# Editing a minibinder against a Linum S-protein homolog

The target is an S-protein homolog from Linum: MTRSKPAVSQAKLLVTVTLATILFMARPTIQRTACVRNDLSDRILIVHCRSADDNLHAHLLDVKANISWSFNDNSELVRLTFFRCRLAVEDKRLSFNAYYQGTDIGGYDIEWSVRDDGVYLVTGDGNVESSPRQEWN

The starting minibinder is: MKVTTSNYSPSDDGSTQRAQLARIADEDGSISTLLAFAVESGASDEEIFEAFERLAKKKGTKDPRRAARAFLALVRRLR

Folding the sequences together gives this model.
């Protein structure tokens, strides 16, 4: 009569795998916020930001208006999170990377200031970088 | 994913591309700005046609509907 030790071991294995799966699925994710603000002197800004998984659609921003969005970094089991933004002011165009997972940009709250000569990163202490990360074309 | 905007007087109180296109046609009047938004927004053919026809009428264009069809064809080509 073999009382199945494999049956007890199977039950412990199932519980262990289930717990591991739950813990893996529940592992912490980092929530971030990105923001693009129209700091142009007197013009409406068109902003269209996208990632591989998310289309934020085009937005019309008045002077001093902004668009912001919250997201999480992707897990190692999926592709890395990045957002790329296309900007337009009348005939001028500008594209830039607003966020790329694994870069050391701006901590958890990333802010971009769009100005007459290009787009600037606002550092975590609220200071604007001295030169634009990308200029208008 | 949660997306918010902070316009002082947003034209998008639930945000329709029709309202944003109409605002460009009425307030800005720039064909270049209207084209950029039409291409980027993915607005429908009807919304784009309506906005350009409105702009064309304001500018006194002889045949606004024909001009709007040409504009829509340009948008499709650039998308």
């Amino acid at each position: 009569m073999t009382r199945s030790k494999p049956a007890v071991s199977q039950a412990k294995l199932l519980v262990t795998v289930t717990l591991a799966t739950i813990l893996f699925m529940a592992r912490p994710t980092i929530q971030r916020t990105a923001c693009v603000r129209n700091d142009l002197s007197d013009r409406i800004l068109i902003v269209h930001c996208r990632s591989a998984d998310d289309n934020l659609h085009a937005h019309l921003l008045d002077v001093k208006a902004n668009i912001s969005w919250s997201f999480n970094d992707n897990s190692e089991l999926v592709r890395l999170t990045f957002f790329r933004c296309r900007l337009a002011v009348e005939d001028k165009r500008l594209s830039f990377n607003a966020y790329y997972q694994g870069t050391d940009i701006g901590g958890y709250d990333i802010e971009w200031s769009v100005r007459d000569d290009g787009v600037y990163l606002v550092t975590g202490d609220g200071n604007v970088e001295s030169s634009p990360r990308q200029e208008w074309n | 994913m949660k997306v918010t905007t902070s316009n002082y007087s947003p034209s998008d109180d639930g945000s329709t591309q029709r309202a944003q296109l109409a605002r460009i046609a009425d307030e800005d009047g720039s064909i270049s700005t209207l084209l950029a938004f039409a291409v980027e927004s993915g607005a429908s053919d009807e919304e784009i046609f309506e906005a350009f026809e409105r702009l064309a009428k304001k500018k006194g264009t002889k045949d606004p509907r024909r001009a709007a069809r040409a504009f829509l064809a340009l948008v499709r080509r650039l998308r």

Nothing here was measured: the structures and all changes in binding are computed predictions.

## Tyrosine in place of Gln17, glutamine in place of Lys59

What comes of an aromatic ring in the binder's first helix and one less charge in its third? Predicted affinity is about the same. Neither design settles convincingly on the target, so there are no contacts to compare. The starting design remains the parent, the best so far and the base for further edits.

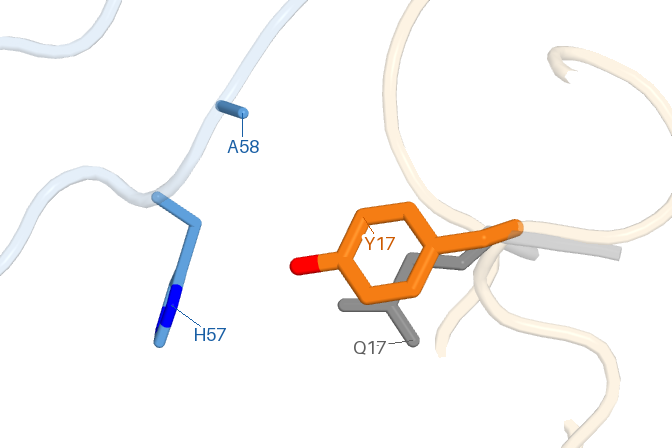
Tyrosine in place of Gln17 near target His57 and Ala58, with the old side chain gray, the new one orange and target residues blue. Here and below, any dashes link polar atoms that lie close in one sampled model; the text follows the consensus of the predictions, so the two can differ.

## Proline in place of Val3, leucine in place of Glu40

How does the binder take proline in its first strand and leucine in its second helix? Binding is predicted to change little, and the edits are dropped. This variant does find a defined position: Pro3 rests against target Leu56 and Ile67, while Leu40 lies against target Arg86 and makes a backbone hydrogen bond to His48.

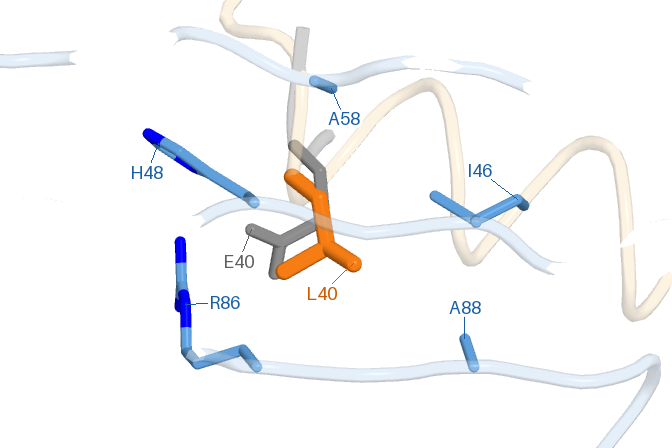
Leucine in place of Glu40, with target Ile46, His48, Ala58, Arg86 and Ala88.

## Arginine in place of Ser41

Does a long, positive side chain suit this binder loop? The edit is predicted to diminish binding and is discarded. With neither design reliably docked, contacts cannot explain why.

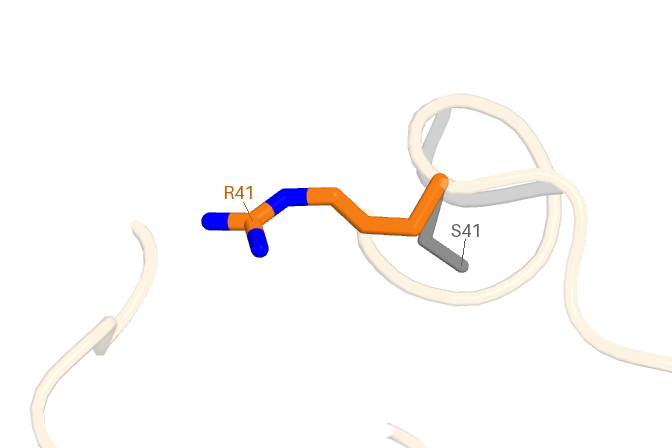
Arginine in place of Ser41, with the old binder overlaid on the new pose and no target residue close enough to draw.

## Arginine in place of Ala36

What about arginine within the second helix? Predicted affinity is lower, so alanine stays. The added bulk or charge may be unwelcome, but the binder's placement is too uncertain to tell.

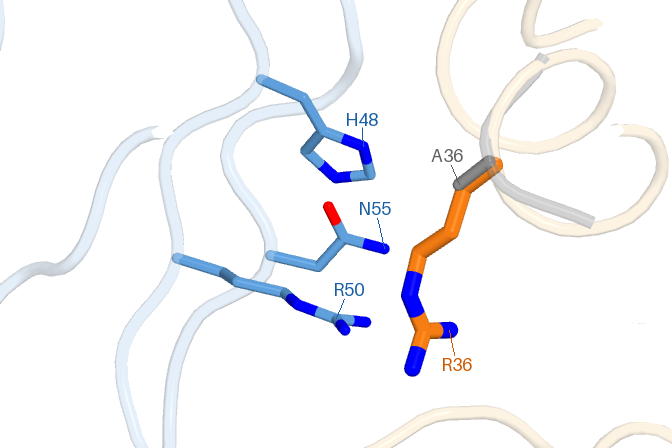
Arginine in place of Ala36 near target His48, Arg50 and Asn55, with the old binder overlaid on the new pose.

## Arginine in place of Met1, tryptophan in place of Phe37

How do a charged first residue and a larger ring in the second helix fare together? The variant is inferior by the score and is set aside. It has no dependable docking arrangement, and the two edits' effects cannot be separated.

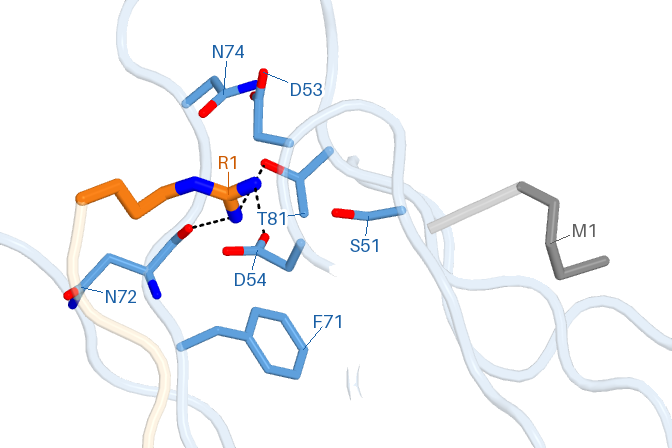
Arginine in place of Met1, with the old binder overlaid on the new pose and target residues including Asp53, Asp54 and Phe71.

## Aspartate in place of Glu40

Does the length of this acid in the second helix matter? Shortening it is predicted to destabilize the complex, so glutamate stays. Aspartate keeps the charge but has less reach and favors helices less. Either could matter, though no trustworthy contacts are available to check.

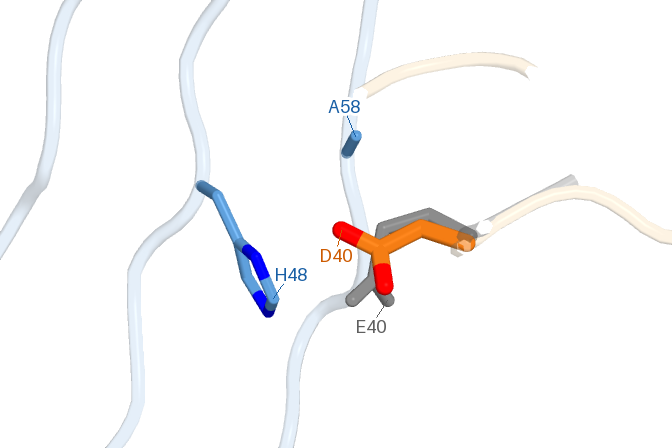
Aspartate in place of Glu40 near target His48 and Ala58, with the old binder overlaid on the new pose.

## Arginine in place of Lys2, methionine in place of Arg23

What if the first strand trades one positive residue for another while the first helix loses a charge? Predicted affinity is lower, and neither edit is kept. Losing Arg23 is the bigger chemical change, but both designs dock too uncertainly to locate the cause.

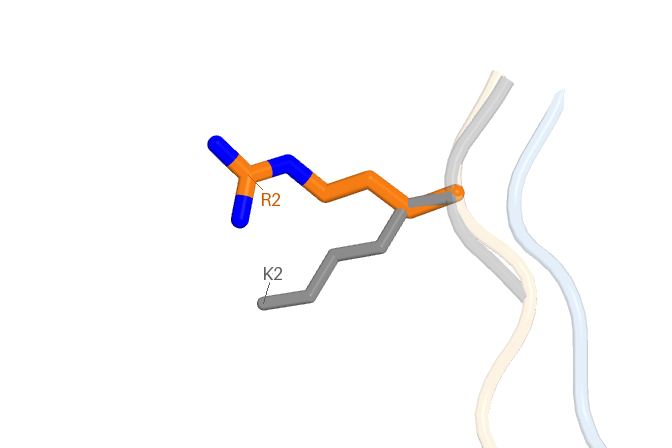
Arginine in place of Lys2, with no target residue close enough to draw.

## Glutamate in place of Ser9, lysine in place of Ser32

What happens when a loop serine turns negative and one in the second helix turns positive? The pair is predicted to boost binding, and this variant becomes the parent. The binder now has a defined position, with Lys32 lying against target Glu90 and Asp91 and forming a salt bridge to Asp91. Glu9 makes no lasting contact with the target. Lysine's match to this acidic loop is a plausible explanation, although neither edit is tested alone.

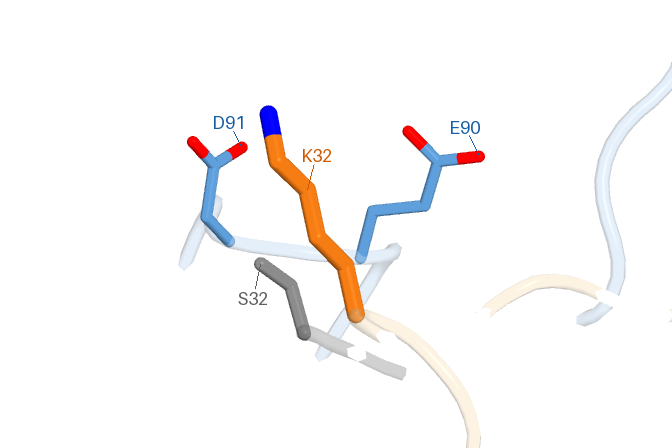
Lysine in place of Ser32, with target Glu90 and Asp91.

## Leucine in place of Asn7

Does the loop after the first strand need a polar side chain here? Predicted affinity hardly moves, so the parent keeps asparagine. Asn7 hydrogen-bonds to the target backbone at Leu60 and Asp62, whereas leucine nestles against Asp62 and Ala65. Elsewhere, binder Val3 replaces Met1 against target Trp69, and binder Asp12 meets target His57. The new packing may offset the lost hydrogen bonds.

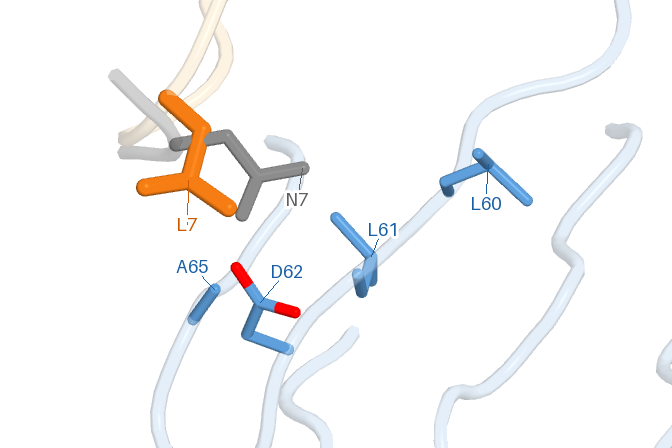
Leucine in place of Asn7, with target Leu60, Leu61, Asp62 and Ala65.

## Leucine in place of Arg23

How does the first helix respond to a hydrophobic residue here? The edit is predicted to diminish binding sharply and is rejected. Arg23 forms a salt bridge with target Asp62 that leucine cannot make, and the variant no longer docks reliably. This charge pair probably helps anchor the binder, which also fits the earlier decline in the variant carrying methionine here.

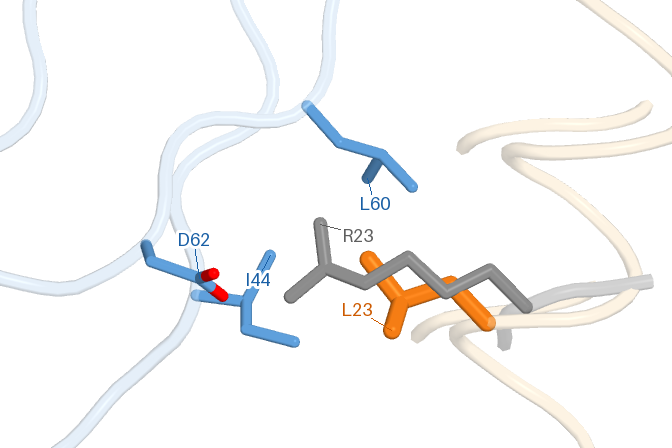
Leucine in place of Arg23, with target Ile44, Leu60 and Asp62.

## Isoleucine in place of Val3, tyrosine in place of Asp28

What do larger side chains in the first strand and first helix bring? Together they are predicted to stabilize the complex, and both pass into the new parent. Ile3, like valine, sits against target Leu56 and Ile67. Tyr28 retains aspartate's contact with target Ile44 and adds a hydrogen bond to Asp62. Binder Asn7 switches its bond from that aspartate's backbone to its side chain, and binder Tyr8 gains packing and a hydrogen bond with target His59.

Isoleucine may cover its hydrophobic patch more fully, and tyrosine removes a negative charge near an acidic residue. Either edit could account for the gain.

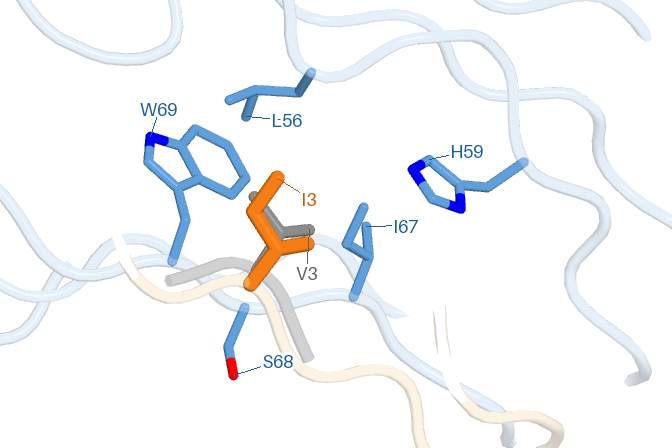
Isoleucine in place of Val3, with target Leu56, His59, Ile67, Ser68 and Trp69.

## Glutamate in place of Ala36, proline in place of Glu40

What follows from moving the second helix's acid back one turn and leaving proline behind? The variant is inferior by the score, so the parent stands. Ala36 only grazes the target, whereas Glu36 forms salt bridges with target Arg86 and Arg93. Proline, however, gives up Glu40's salt bridge to Arg86 and its hydrogen bonds to His48, instead making backbone hydrogen bonds to target Arg50 and Asn55.

The binder shifts: its Gln17 and Gln20 gain contacts, while Asn7 loses its bond to target Asp62 and Tyr8 leaves target His59. The new salt bridges apparently fail to repay these losses, though neither edit can be singled out.

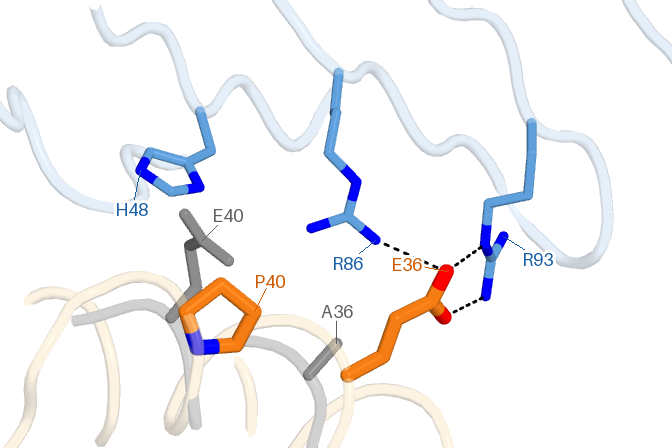
Glutamate in place of Ala36 and proline in place of Glu40 near target His48, Arg86 and Arg93, with the old binder overlaid on the new pose.

## Glutamate in place of Gly42

What does an acidic side chain do in the loop after the second helix? Predicted affinity is higher, making this variant the parent. Glycine has no persistent contact with the target, while Glu42 hydrogen-bonds to target Asn55 and His57. Both can donate hydrogen bonds to a carboxylate, so the gain likely comes from reaching polar partners that glycine cannot.

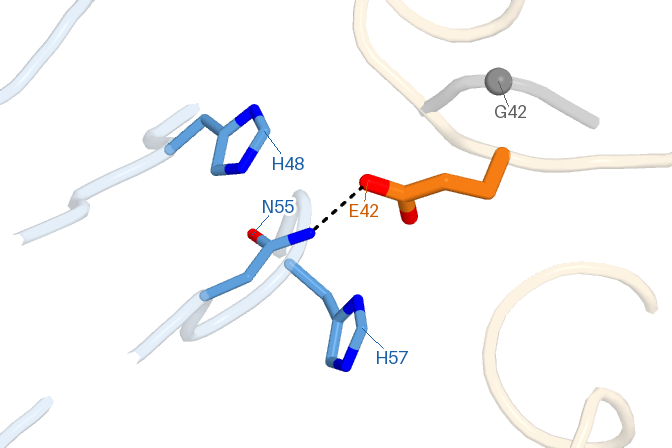
Glutamate in place of Gly42, with target His48, Asn55 and His57.

## Asparagine in place of Leu21, glycine in place of Ala25

How much do these neighbors in the first helix matter? Replacing them is predicted to destabilize the complex severely, and the edits are dropped. Neither original residue steadily touches the target, yet the variant loses its defined position. Asparagine and glycine both favor helices less than the residues they replace, so the binder's own fold may suffer.

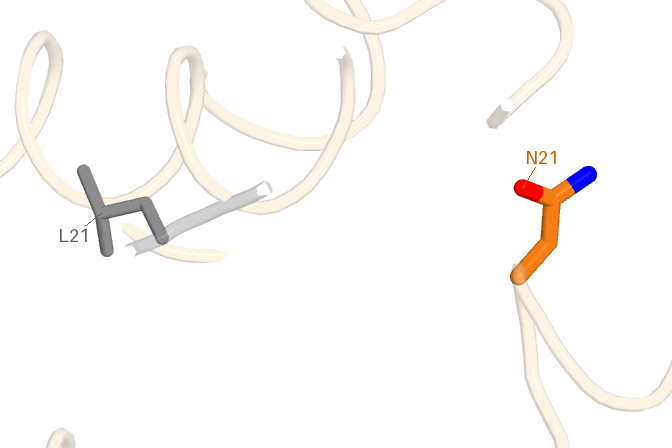
Asparagine in place of Leu21, with the variant overlaid on the parent's pose and no target residue close enough to draw.

## Asparagine in place of Leu21

What does the asparagine do with Ala25 left intact? Predicted affinity is again far lower, so leucine stays. This edit alone is enough to make docking unreliable. No direct target contact explains that, but Leu21 may provide hydrophobic support that holds its helix, and Arg23 with it, in position.

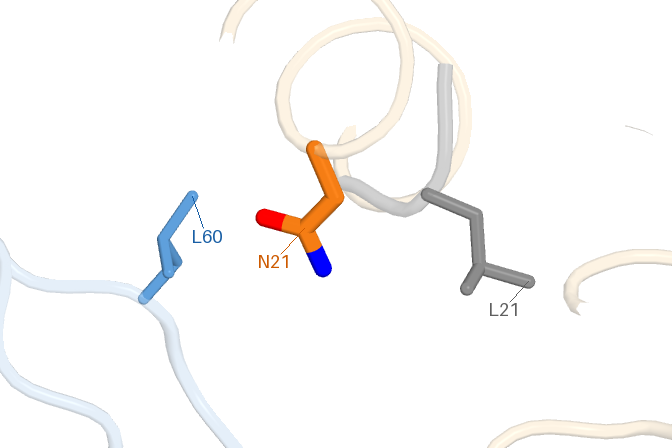
Asparagine in place of Leu21 near target Leu60, with the variant overlaid on the parent's pose.

## Asparagine in place of both Gln17 and Leu21

Does a second asparagine, one helical turn earlier, alter the picture? This variant is far inferior to the parent by the score and is discarded. Gln17 only brushes target His57 in the parent, and the variant has no convincing placement. The edit at Leu21, damaging by itself, is probably sufficient explanation.

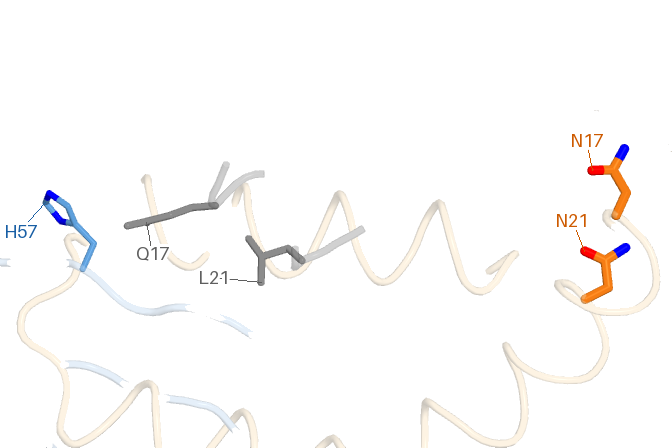
Asparagine in place of Gln17 and Leu21 near target His57, with the variant overlaid on the parent's pose.

## Alanine in place of Thr61

What happens when this binder loop residue is trimmed? Binding is predicted to stay much the same, and threonine is retained. Neither side chain holds a contact with the target, which fits the lack of effect.

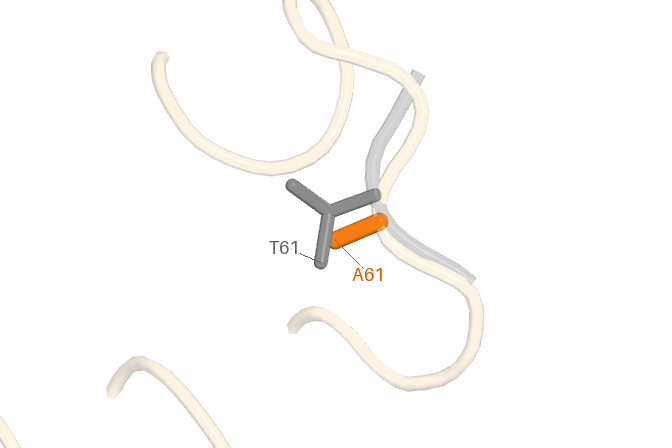
Alanine in place of Thr61, with no target residue close enough to draw.

## Asparagine in place of Gln17, histidine in place of Gln20

How does the first helix take other polar residues at these positions? Predicted affinity is roughly unchanged, and the parent is kept. Position 17 trades a glancing contact with target His57 for one with Ala58, and His20 leans on target Leu60 as glutamine does. Binder Phe37 loses contact with target His59, and Glu40 loses its side-chain hydrogen bond to His48, at little apparent net cost. With Leu21 intact, Asn17 seems tolerable.

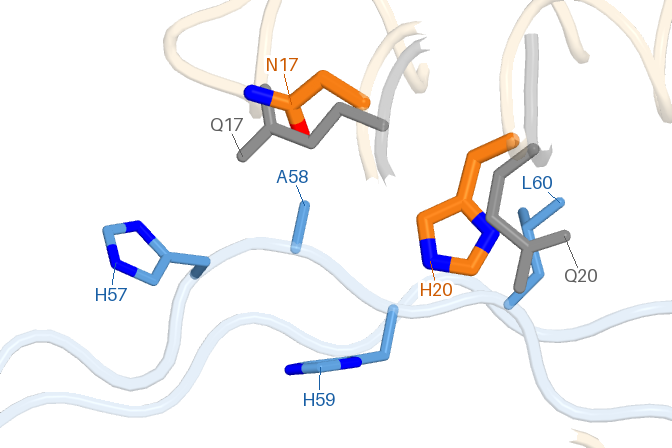
Asparagine in place of Gln17 and histidine in place of Gln20, with target His57, Ala58, His59 and Leu60.

## The best design and what the target favors

The best design carries Ile3, Glu9, Tyr28, Lys32 and Glu42. Its predicted affinity is far higher than the starting design's, and its interface is modelled with confidence.

Its sequence is: MKITTSNYEPSDDGSTQRAQLARIADEYGSIKTLLAFAVESEASDEEIFEAFERLAKKKGTKDPRRAARAFLALVRRLR

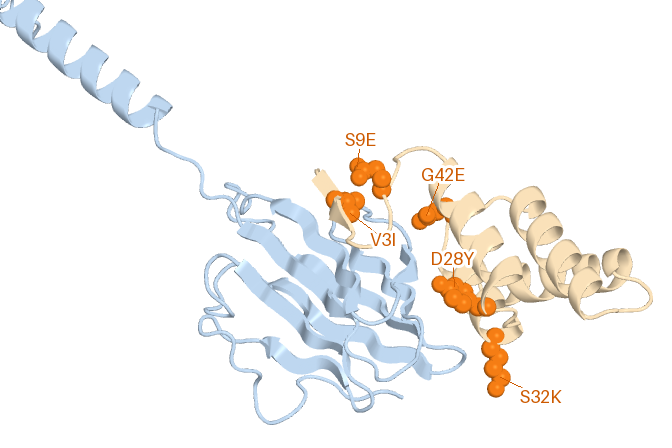
The whole final complex, with the target pale blue, the binder pale orange and side chains that differ from the start as orange spheres.

The predictions favor a binder that pairs with the target's strand, as Thr4 and Ser6 do through backbone hydrogen bonds to target Ser68 and Asn66. Hydrophobic side chains accompany this pairing: binder Met1 and Ile3 cover target Leu56, Ile67, Trp69 and Phe83. Further along, binder Ile24 meets target Leu60, and Phe37 meets target Ile46, Ala58 and His59.

Around this packing, the predictions favor matched polar partners. The clearest is binder Arg23 opposite target Asp62, which also accepts hydrogen bonds from Asn7 and Tyr28. Glutamate at 42 suits target Asn55 and His57, glutamate at 40 reaches target His48 and Arg86, and lysine at 32 complements target Asp91.

The predictions argue against removing the charge at 23, shortening the acid at 40 or putting asparagine at 21, where leucine seems to support the fold. Less firmly, they discourage arginine at 41 and large charged residues at 36, where even new salt bridges come in a variant predicted to bind more weakly.